# Shaping a nanobody against the phosphocarrier protein HPr

This site on the phosphocarrier protein HPr poses a problem of mixed chemistry. A helical stretch offers greasy methionine, isoleucine and leucine side chains, while the neighbouring strands and loops carry acids, bases and amides. A binder has to cover the oily part without leaving the polar groups cut off from water and without partners.

The target sequence: MATIKKELVVKNKQGLHARPAALFVQIANKFDSRITVKRDDEEVNGKSIMGILMLGAEKGSSIIIEADGEDANLAMSELERIIMSEEEL

The starting nanobody: QVQLQESGGGLVQPGGSLRLSCIASGRTSSIDAMGWFRQVPGKERTFVSGILLSSGRAYYVNSVKGRFTISRDRAKNTVYLQMNSLKPEDTAVYYCAASDDELDADYWGQGTQVTVSS

Backbone model:
Amino acid sequence: MATIKKELVVKNKQGLHARPAALFVQIANKFDSRITVKRDDEEVNGKSIMGILMLGAEKGSSIIIEADGEDANLAMSELERIIMSEEEL
Amino acid sequence: QVQLQESGGGLVQPGGSLRLSCIASGRTSSIDAMGWFRQVPGKERTFVSGILLSSGRAYYVNSVKGRFTISRDRAKNTVYLQMNSLKPEDTAVYYCAASDDELDADYWGQGTQVTVSS
């Protein structure tokens, strides 16, 4: 069991909206780890499309991703790629 | 189990206003967020607005900012969407949604039609 927590600045042009949000949730649901995403003092379930879209982190926003479980390292790696990609996904 | 019931849709002229309501019933204690999506026939459902129930912080898609206002009444487990300055492109079925933080589940209402036409 591992708990991985990273603070990331959203670099994706689209932010966590539309396709990047859908991809984030799709990827998060492939892992057994519990995924939590925070912005400011607000926290959402990273596996919920409604939660991620409401959080709506824009490019340049700081977010914290927490992954907790046996596959947490792999989950974090994949989710970070979505957040840090400067290109349209 | 949570049930969502929308109301307030209808036909209105461009520039008009409507107020949508959504009441959550059932086991609502773990609902942490509620909001609105809309769908035009033949297209995917898209986010309109949402509100976190604990803090009251509201979120909007850019196309409705300044025209729509979401609010909540925690005592009644109800959220409202005040839609002002309506445009023909706002015509859609509006769905209420709720997020349950215990069950990793989202709940959806049956939808209410909003038509903006002269």

Every structure and binding outcome described here is a computational prediction, with no measurement behind it. Residues are numbered sequentially along each chain, so the nanobody's numbers follow no antibody scheme. Each variant makes one swap in the incumbent, the best design so far. The first incumbent is the starting nanobody, which cannot be placed on the target with confidence.

## Leu52 to Ile

Does moving a branch point matter? The binder's Leu52, in CDR2, has no reliable contacts yet, and isoleucine offers the same atoms branched closer to the backbone.

Predicted binding is unchanged, and leucine stays. Ile52 does rest against the target's Met54, but exchanging similar aliphatic groups seems to add little.

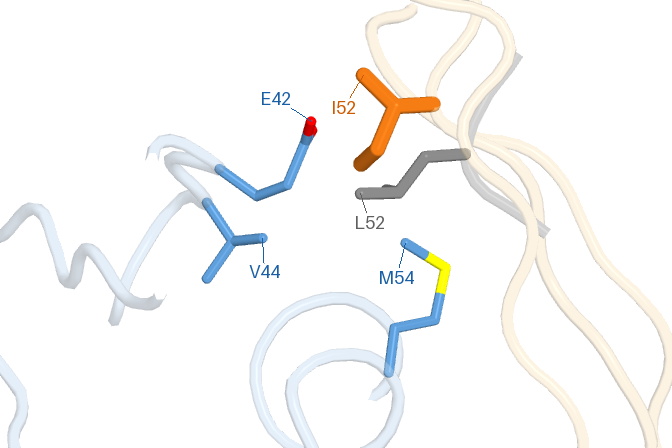
Leu52 to Ile beside the target's Glu42, Val44 and Met54, with the old side chain gray, the new one orange and target residues blue. The close-ups each come from a single predicted structure, whose polar contacts are dashed; the description keeps to bonds found in a majority of the models.

## Gly50 to Pro

What happens when the binder's Gly50, in CDR2 and without known partners, trades its flexibility for proline's ring?

The variant is predicted to bind more weakly and is dropped. Its placement remains uncertain, so contacts offer no explanation. Proline restricts the backbone and removes an amide hydrogen, which may disturb the nanobody's local structure.

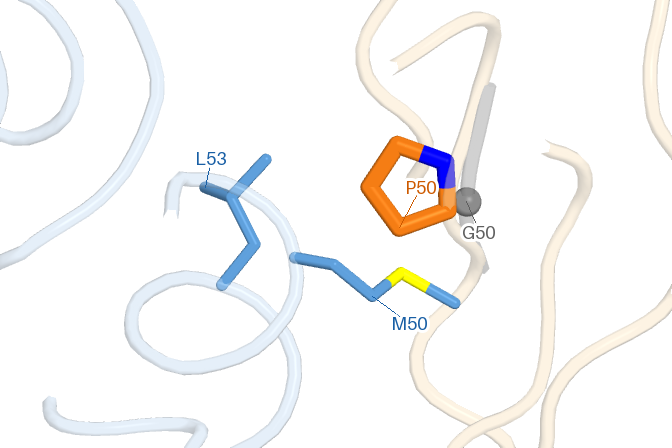
Gly50 to Pro with the target's Met50 and Leu53, the old binder laid onto the new pose.

## Asp106 to Ser

Can a small hydroxyl stand in for the charge of the binder's Asp106, a CDR3 residue with no established contacts?

Predicted binding holds level, and aspartate remains. There is still no trustworthy pose. Both side chains are short and can accept hydrogen bonds, which may make them interchangeable at this stage.

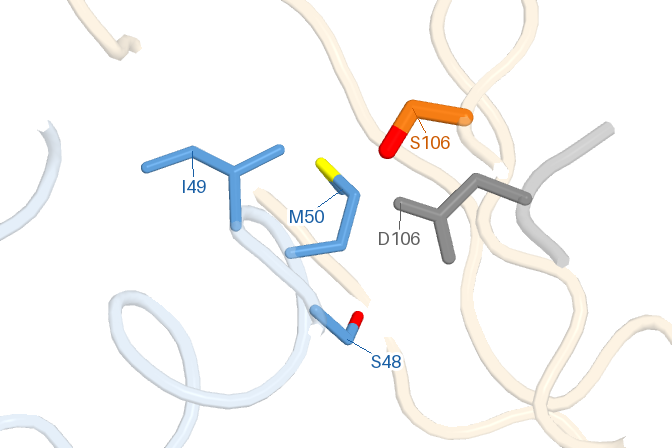
Asp106 to Ser with the target's Ser48, Ile49 and Met50.

## Gly35 to Leu

The binder's Gly35, at the end of CDR1, has neither a side chain nor any known contact. What does a hydrophobic branch do here?

Predicted binding is reduced, so glycine stays. The complex is too uncertain to show a cause, though leucine may need more room than is available.

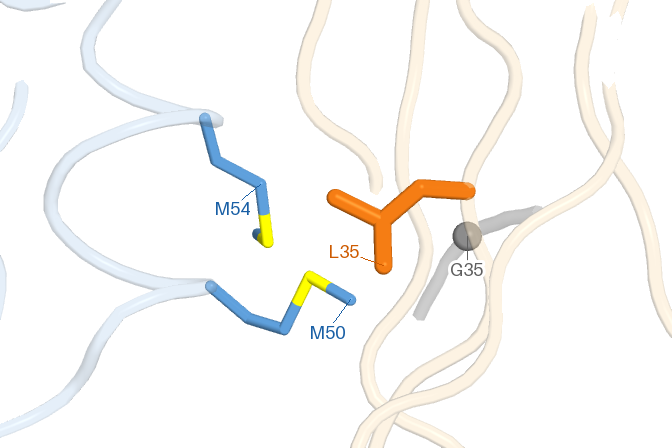
Gly35 to Leu with the target's Met50 and Met54.

## Gly35 to His

How does a flat, polar ring fare at that same binder position?

Histidine is predicted to weaken binding and is set aside. No dependable pose emerges. Since a polar ring and a greasy branch both lose, size is a likelier cause than polarity.

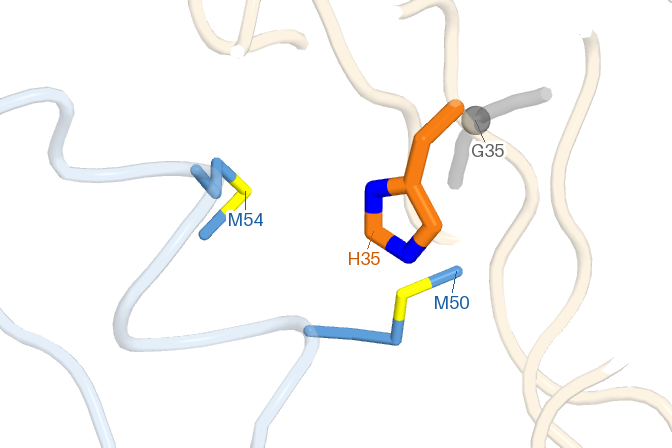
Gly35 to His with the target's Met50 and Met54.

## Gly35 to Asn

Asparagine is smaller than histidine and can both donate and accept hydrogen bonds. Does it suit the place of the binder's Gly35?

Predicted binding is again reduced, and the incumbent stands. With the docking unresolved, we can only infer that even a compact amide may be too much.

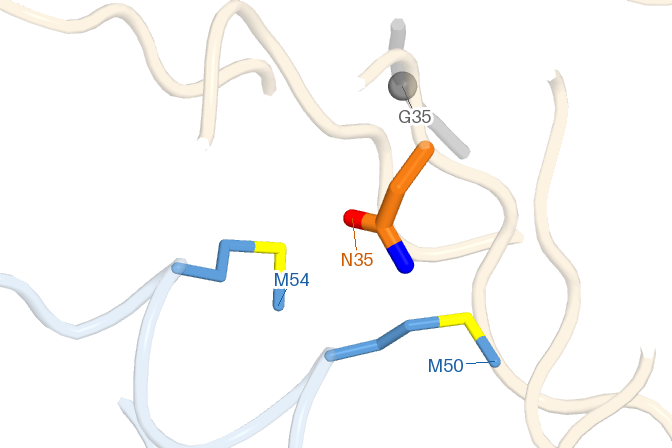
Gly35 to Asn with the target's Met50 and Met54.

## Gly35 to Met

What about replacing the binder's Gly35 with methionine, whose unbranched chain can bend around its neighbours?

This variant, too, is predicted to bind more weakly and has no reliable pose. Glycine is retained, having beaten every replacement tried. The position may need empty space or glycine's backbone freedom.

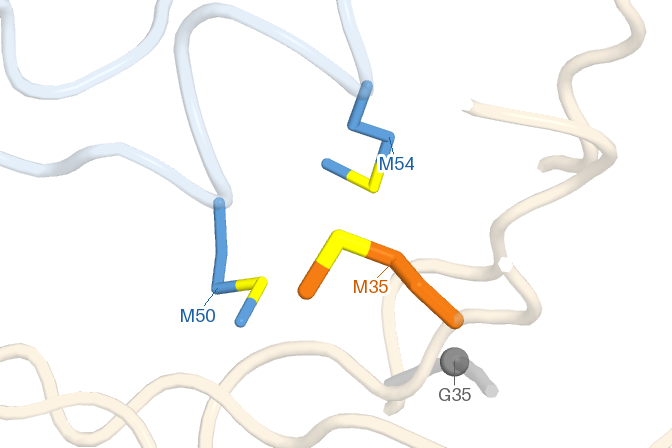
Gly35 to Met with the target's Met50 and Met54.

## Asp106 to Gly

The binder's Asp106 still has no assigned partner. What follows from removing its side chain altogether?

Predicted binding is reduced, and aspartate is kept. The pose stays uncertain. Because serine is tolerated and glycine is not, the position may need a short polar group or a less flexible backbone.

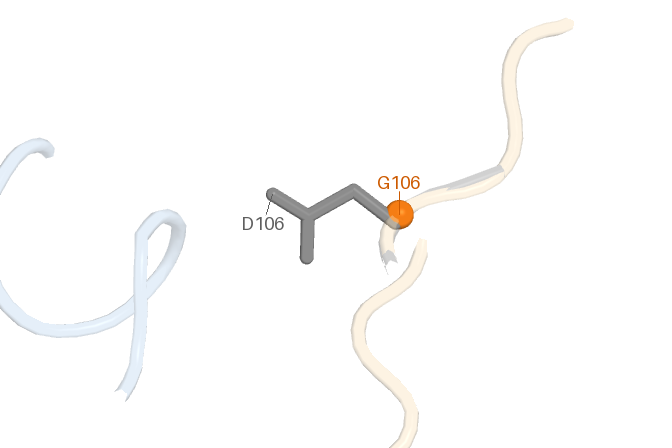
Asp106 to Gly, with the old binder laid onto the new pose and no target residue close enough to draw.

## Arg57 to Gln

Does the positive charge of the binder's Arg57 count? This CDR2 residue has no dependable contacts so far, and glutamine is polar but neutral.

The swap makes no difference to predicted binding, so arginine stays. Neither design docks convincingly, which limits what the comparison says about that charge in a settled complex.

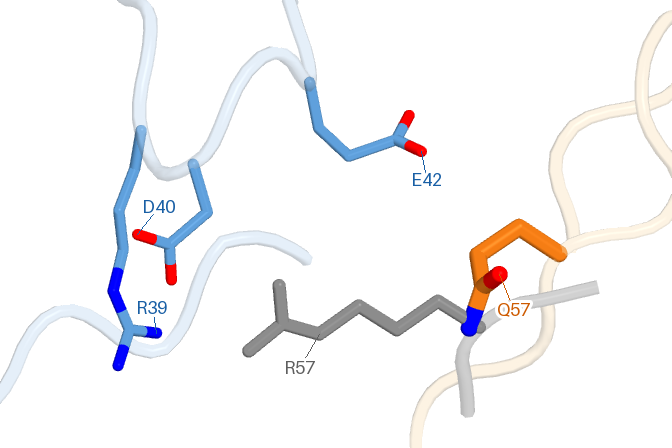
Arg57 to Gln with the target's Arg39, Asp40 and Glu42.

## Ala105 to Gly

The binder's Ala105 lies in CDR3, also without established contacts. What is the effect of deleting its methyl group?

Predicted binding is improved, and the Gly105 variant becomes the incumbent. The nanobody now has a credible pose, in which Gly105 only grazes the target's Asn29, Lys47 and Ser48. Such light contact hardly explains the gain. Glycine probably lets the loop approach more closely or adopt a shape that alanine disfavors.

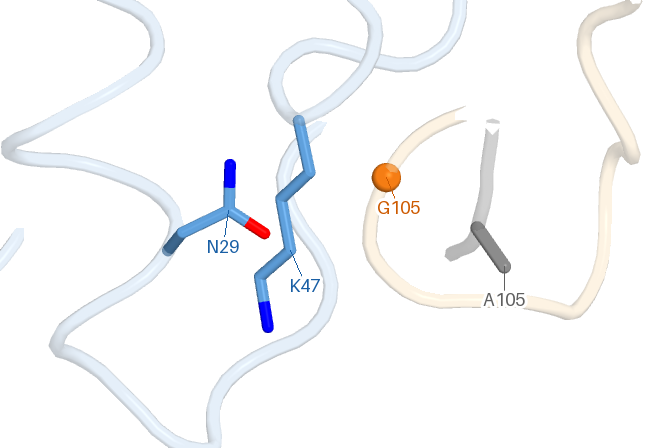
Ala105 to Gly with the target's Asn29 and Lys47, the old binder laid onto the new pose.

## Leu52 to Phe

In the new incumbent, the binder's Leu52 lies against the target's Glu42 and Met54. How does a larger, aromatic side chain fit there?

The variant is predicted to bind more tightly, and Phe52 is carried forward. The ring keeps both contacts and also reaches the target's Val44. It likely covers more of this nonpolar patch than leucine can, and aromatic rings generally pair well with methionine.

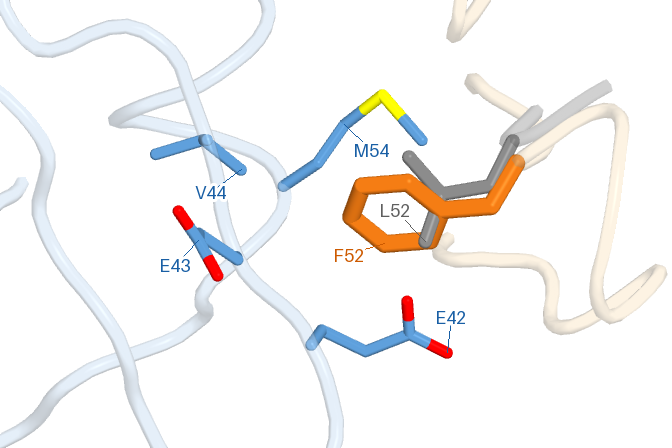
Leu52 to Phe with the target's Glu42, Glu43, Val44 and Met54.

## Phe52 to Lys

The binder's Phe52 touches the target's Glu42, Val44 and Met54, with another acid, Glu43, nearby. Is a positive charge or a ring the better match?

With lysine, predicted binding is reduced, so Phe52 stays. Lys52 keeps the Met54 contact and hydrogen bonds to the Glu43 backbone, but it stops packing against Glu42 and Val44 and forms no salt bridge. Elsewhere, the binder's Ala97 meets the target's Met50, and the Gly105 backbone hydrogen bonds to the target's Asn29. These additions apparently fail to repay the loss of the ring's broad coverage.

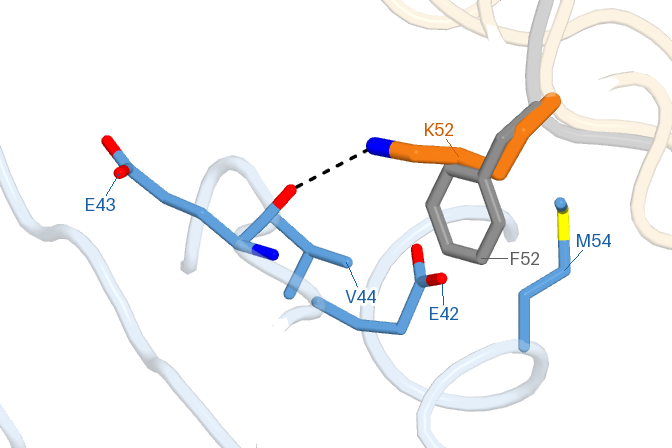
Phe52 to Lys with the target's Glu42, Glu43, Val44 and Met54.

## Tyr59 to Arg

The binder's Tyr59, in CDR2, also leans on the target's Met54. What happens when this ring gives way to a long, charged side chain?

Predicted binding is improved, and Arg59 joins the incumbent. Arginine still packs against Met54, so its own contacts do not explain the result. Further away, the binder's Ser99 gains contact with the target's Met50 and its Asp106 hydrogen bonds to the Met50 backbone, while its Ala33 leaves Met54. The nanobody may be settling into a position that seats CDR3 better.

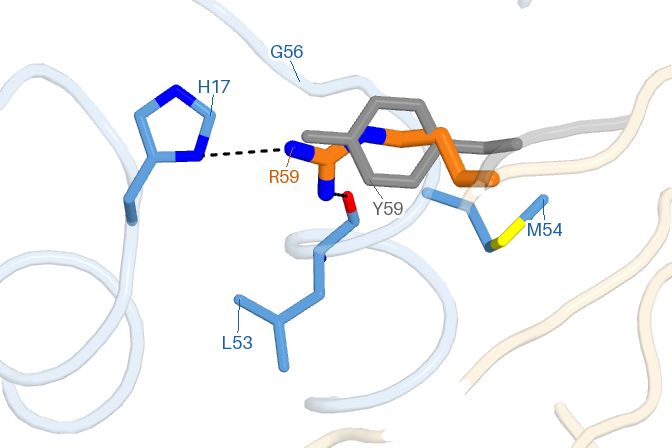
Tyr59 to Arg with the target's His17, Leu53, Met54 and Gly56.

## Glu102 to Tyr

In CDR3, the binder's Glu102 just brushes the target's Asn45. How does a neutral aromatic residue compare with this acid?

Tyrosine is predicted to tighten binding and is adopted. Tyr102 packs against the target's Arg34. Arginine's flat, positive head is a good partner for an aromatic ring, so the gain plausibly comes from turning a marginal contact into a substantial one.

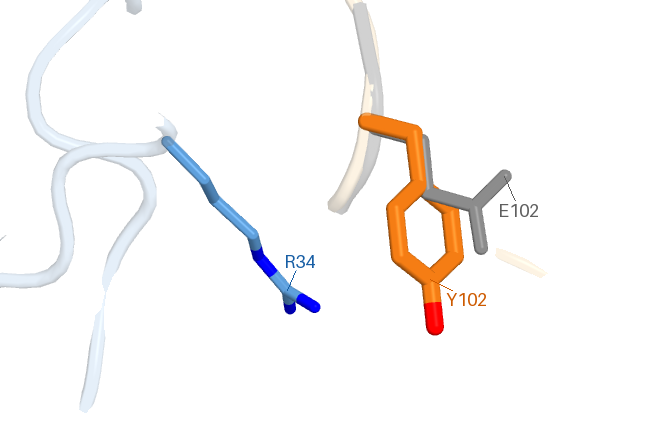
Glu102 to Tyr with the target's Arg34.

## Asp101 to Ser

Next door, the binder's Asp101 makes glancing contact with the target's Arg34 and Asn45. Does its negative charge matter?

Predicted binding is unchanged, and the incumbent keeps aspartate. Ser101 skims the same residues just as lightly. Being near an arginine is not the same as forming a salt bridge, and this position seems to contribute little either way.

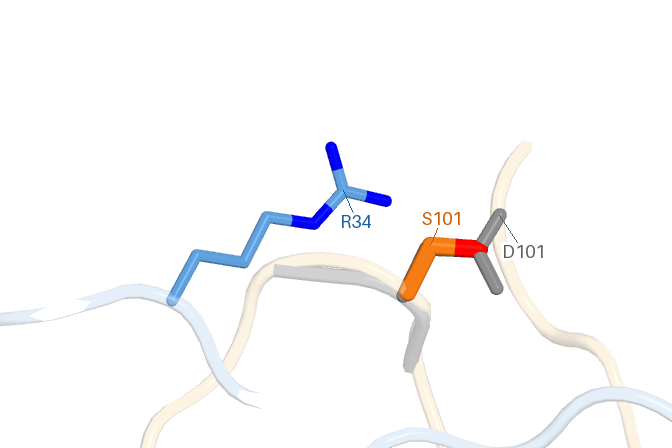
Asp101 to Ser with the target's Arg34.

## Asp32 to Asn

The binder's Asp32, in CDR1, lies at the fringe of the target's Glu43 and Val44. What does neutralizing an acid beside another acid do?

The variant is predicted to bind about as well as the incumbent, so Asp32 remains. Asn32 hydrogen bonds to the Glu43 backbone, and the binder's Ser55 gains a hydrogen bond to the target's Glu42. However, the binder's Phe37 loses its contact with the target's Ile49, and these changes may cancel.

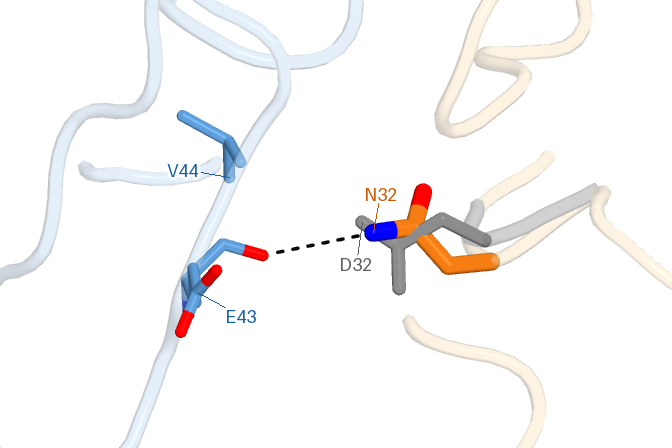
Asp32 to Asn with the target's Glu43 and Val44.

## The resulting design

The best design overall combines Ala105 to Gly, Leu52 to Phe, Tyr59 to Arg and Glu102 to Tyr. Its predicted binding is far better than the starting nanobody's, and its interface is modelled with confidence.

Its sequence: QVQLQESGGGLVQPGGSLRLSCIASGRTSSIDAMGWFRQVPGKERTFVSGIFLSSGRARYVNSVKGRFTISRDRAKNTVYLQMNSLKPEDTAVYYCAASDDYLDGDYWGQGTQVTVSS

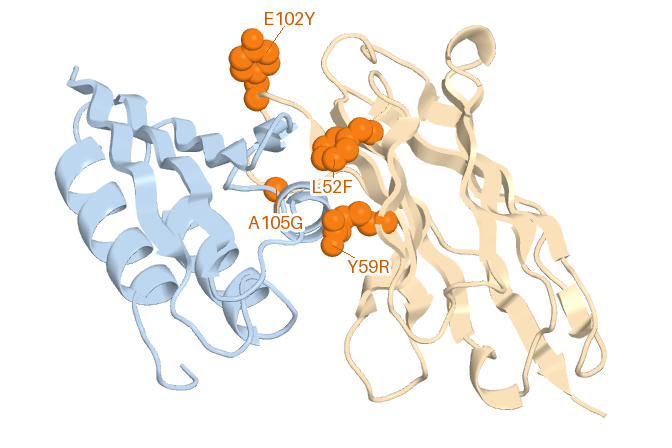
The whole final complex, with the target pale blue, the binder pale orange and side chains that differ from the start shown as orange spheres.

## What this target wants from a binder

The predictions favor aromatic cover for the target's hydrophobic patch. The binder's Phe52 spans Glu42, Val44 and Met54. From the framework, Phe37 covers the target's Ile49, Met50 and Leu53, Phe47 meets Leu53 and Met54, and Trp108 meets Ile49. These framework residues are never varied, so their importance is inferred from the model alone.

They also favor a CDR3 that lies close along the target's polar groups, with glycine at 105 and tyrosine at 102, against the target's Arg34. In the final model, the backbones of the binder's Asp100 and Leu103 hydrogen bond to the target's Asn45, and Gly105 bonds backbone to backbone with the target's Lys47. The binder's Ser99 and Asp106 hydrogen bond to the target's Ser48, and Asp106 also engages the backbone of Ile49 and Met50, which suits a short polar side chain.

Modelled salt bridges join the binder's Asp104 to the target's Lys47 and its Arg57 to the target's Glu42, though no variant demonstrates that either is needed. Arginine is preferred over tyrosine at binder position 59, where it rests on Met54 and Gly56 despite lying near the like charge of the target's Arg39.

The predictions disfavor lysine in place of the binder's Phe52. On the weaker evidence of uncertain poses, they also disfavor proline at binder position 50, glycine at 106 and the larger residues tried at 35. Removing the charge at 32 or 101 brings no predicted gain, and extra hydrogen bonds do not appear to help when packing is lost in exchange.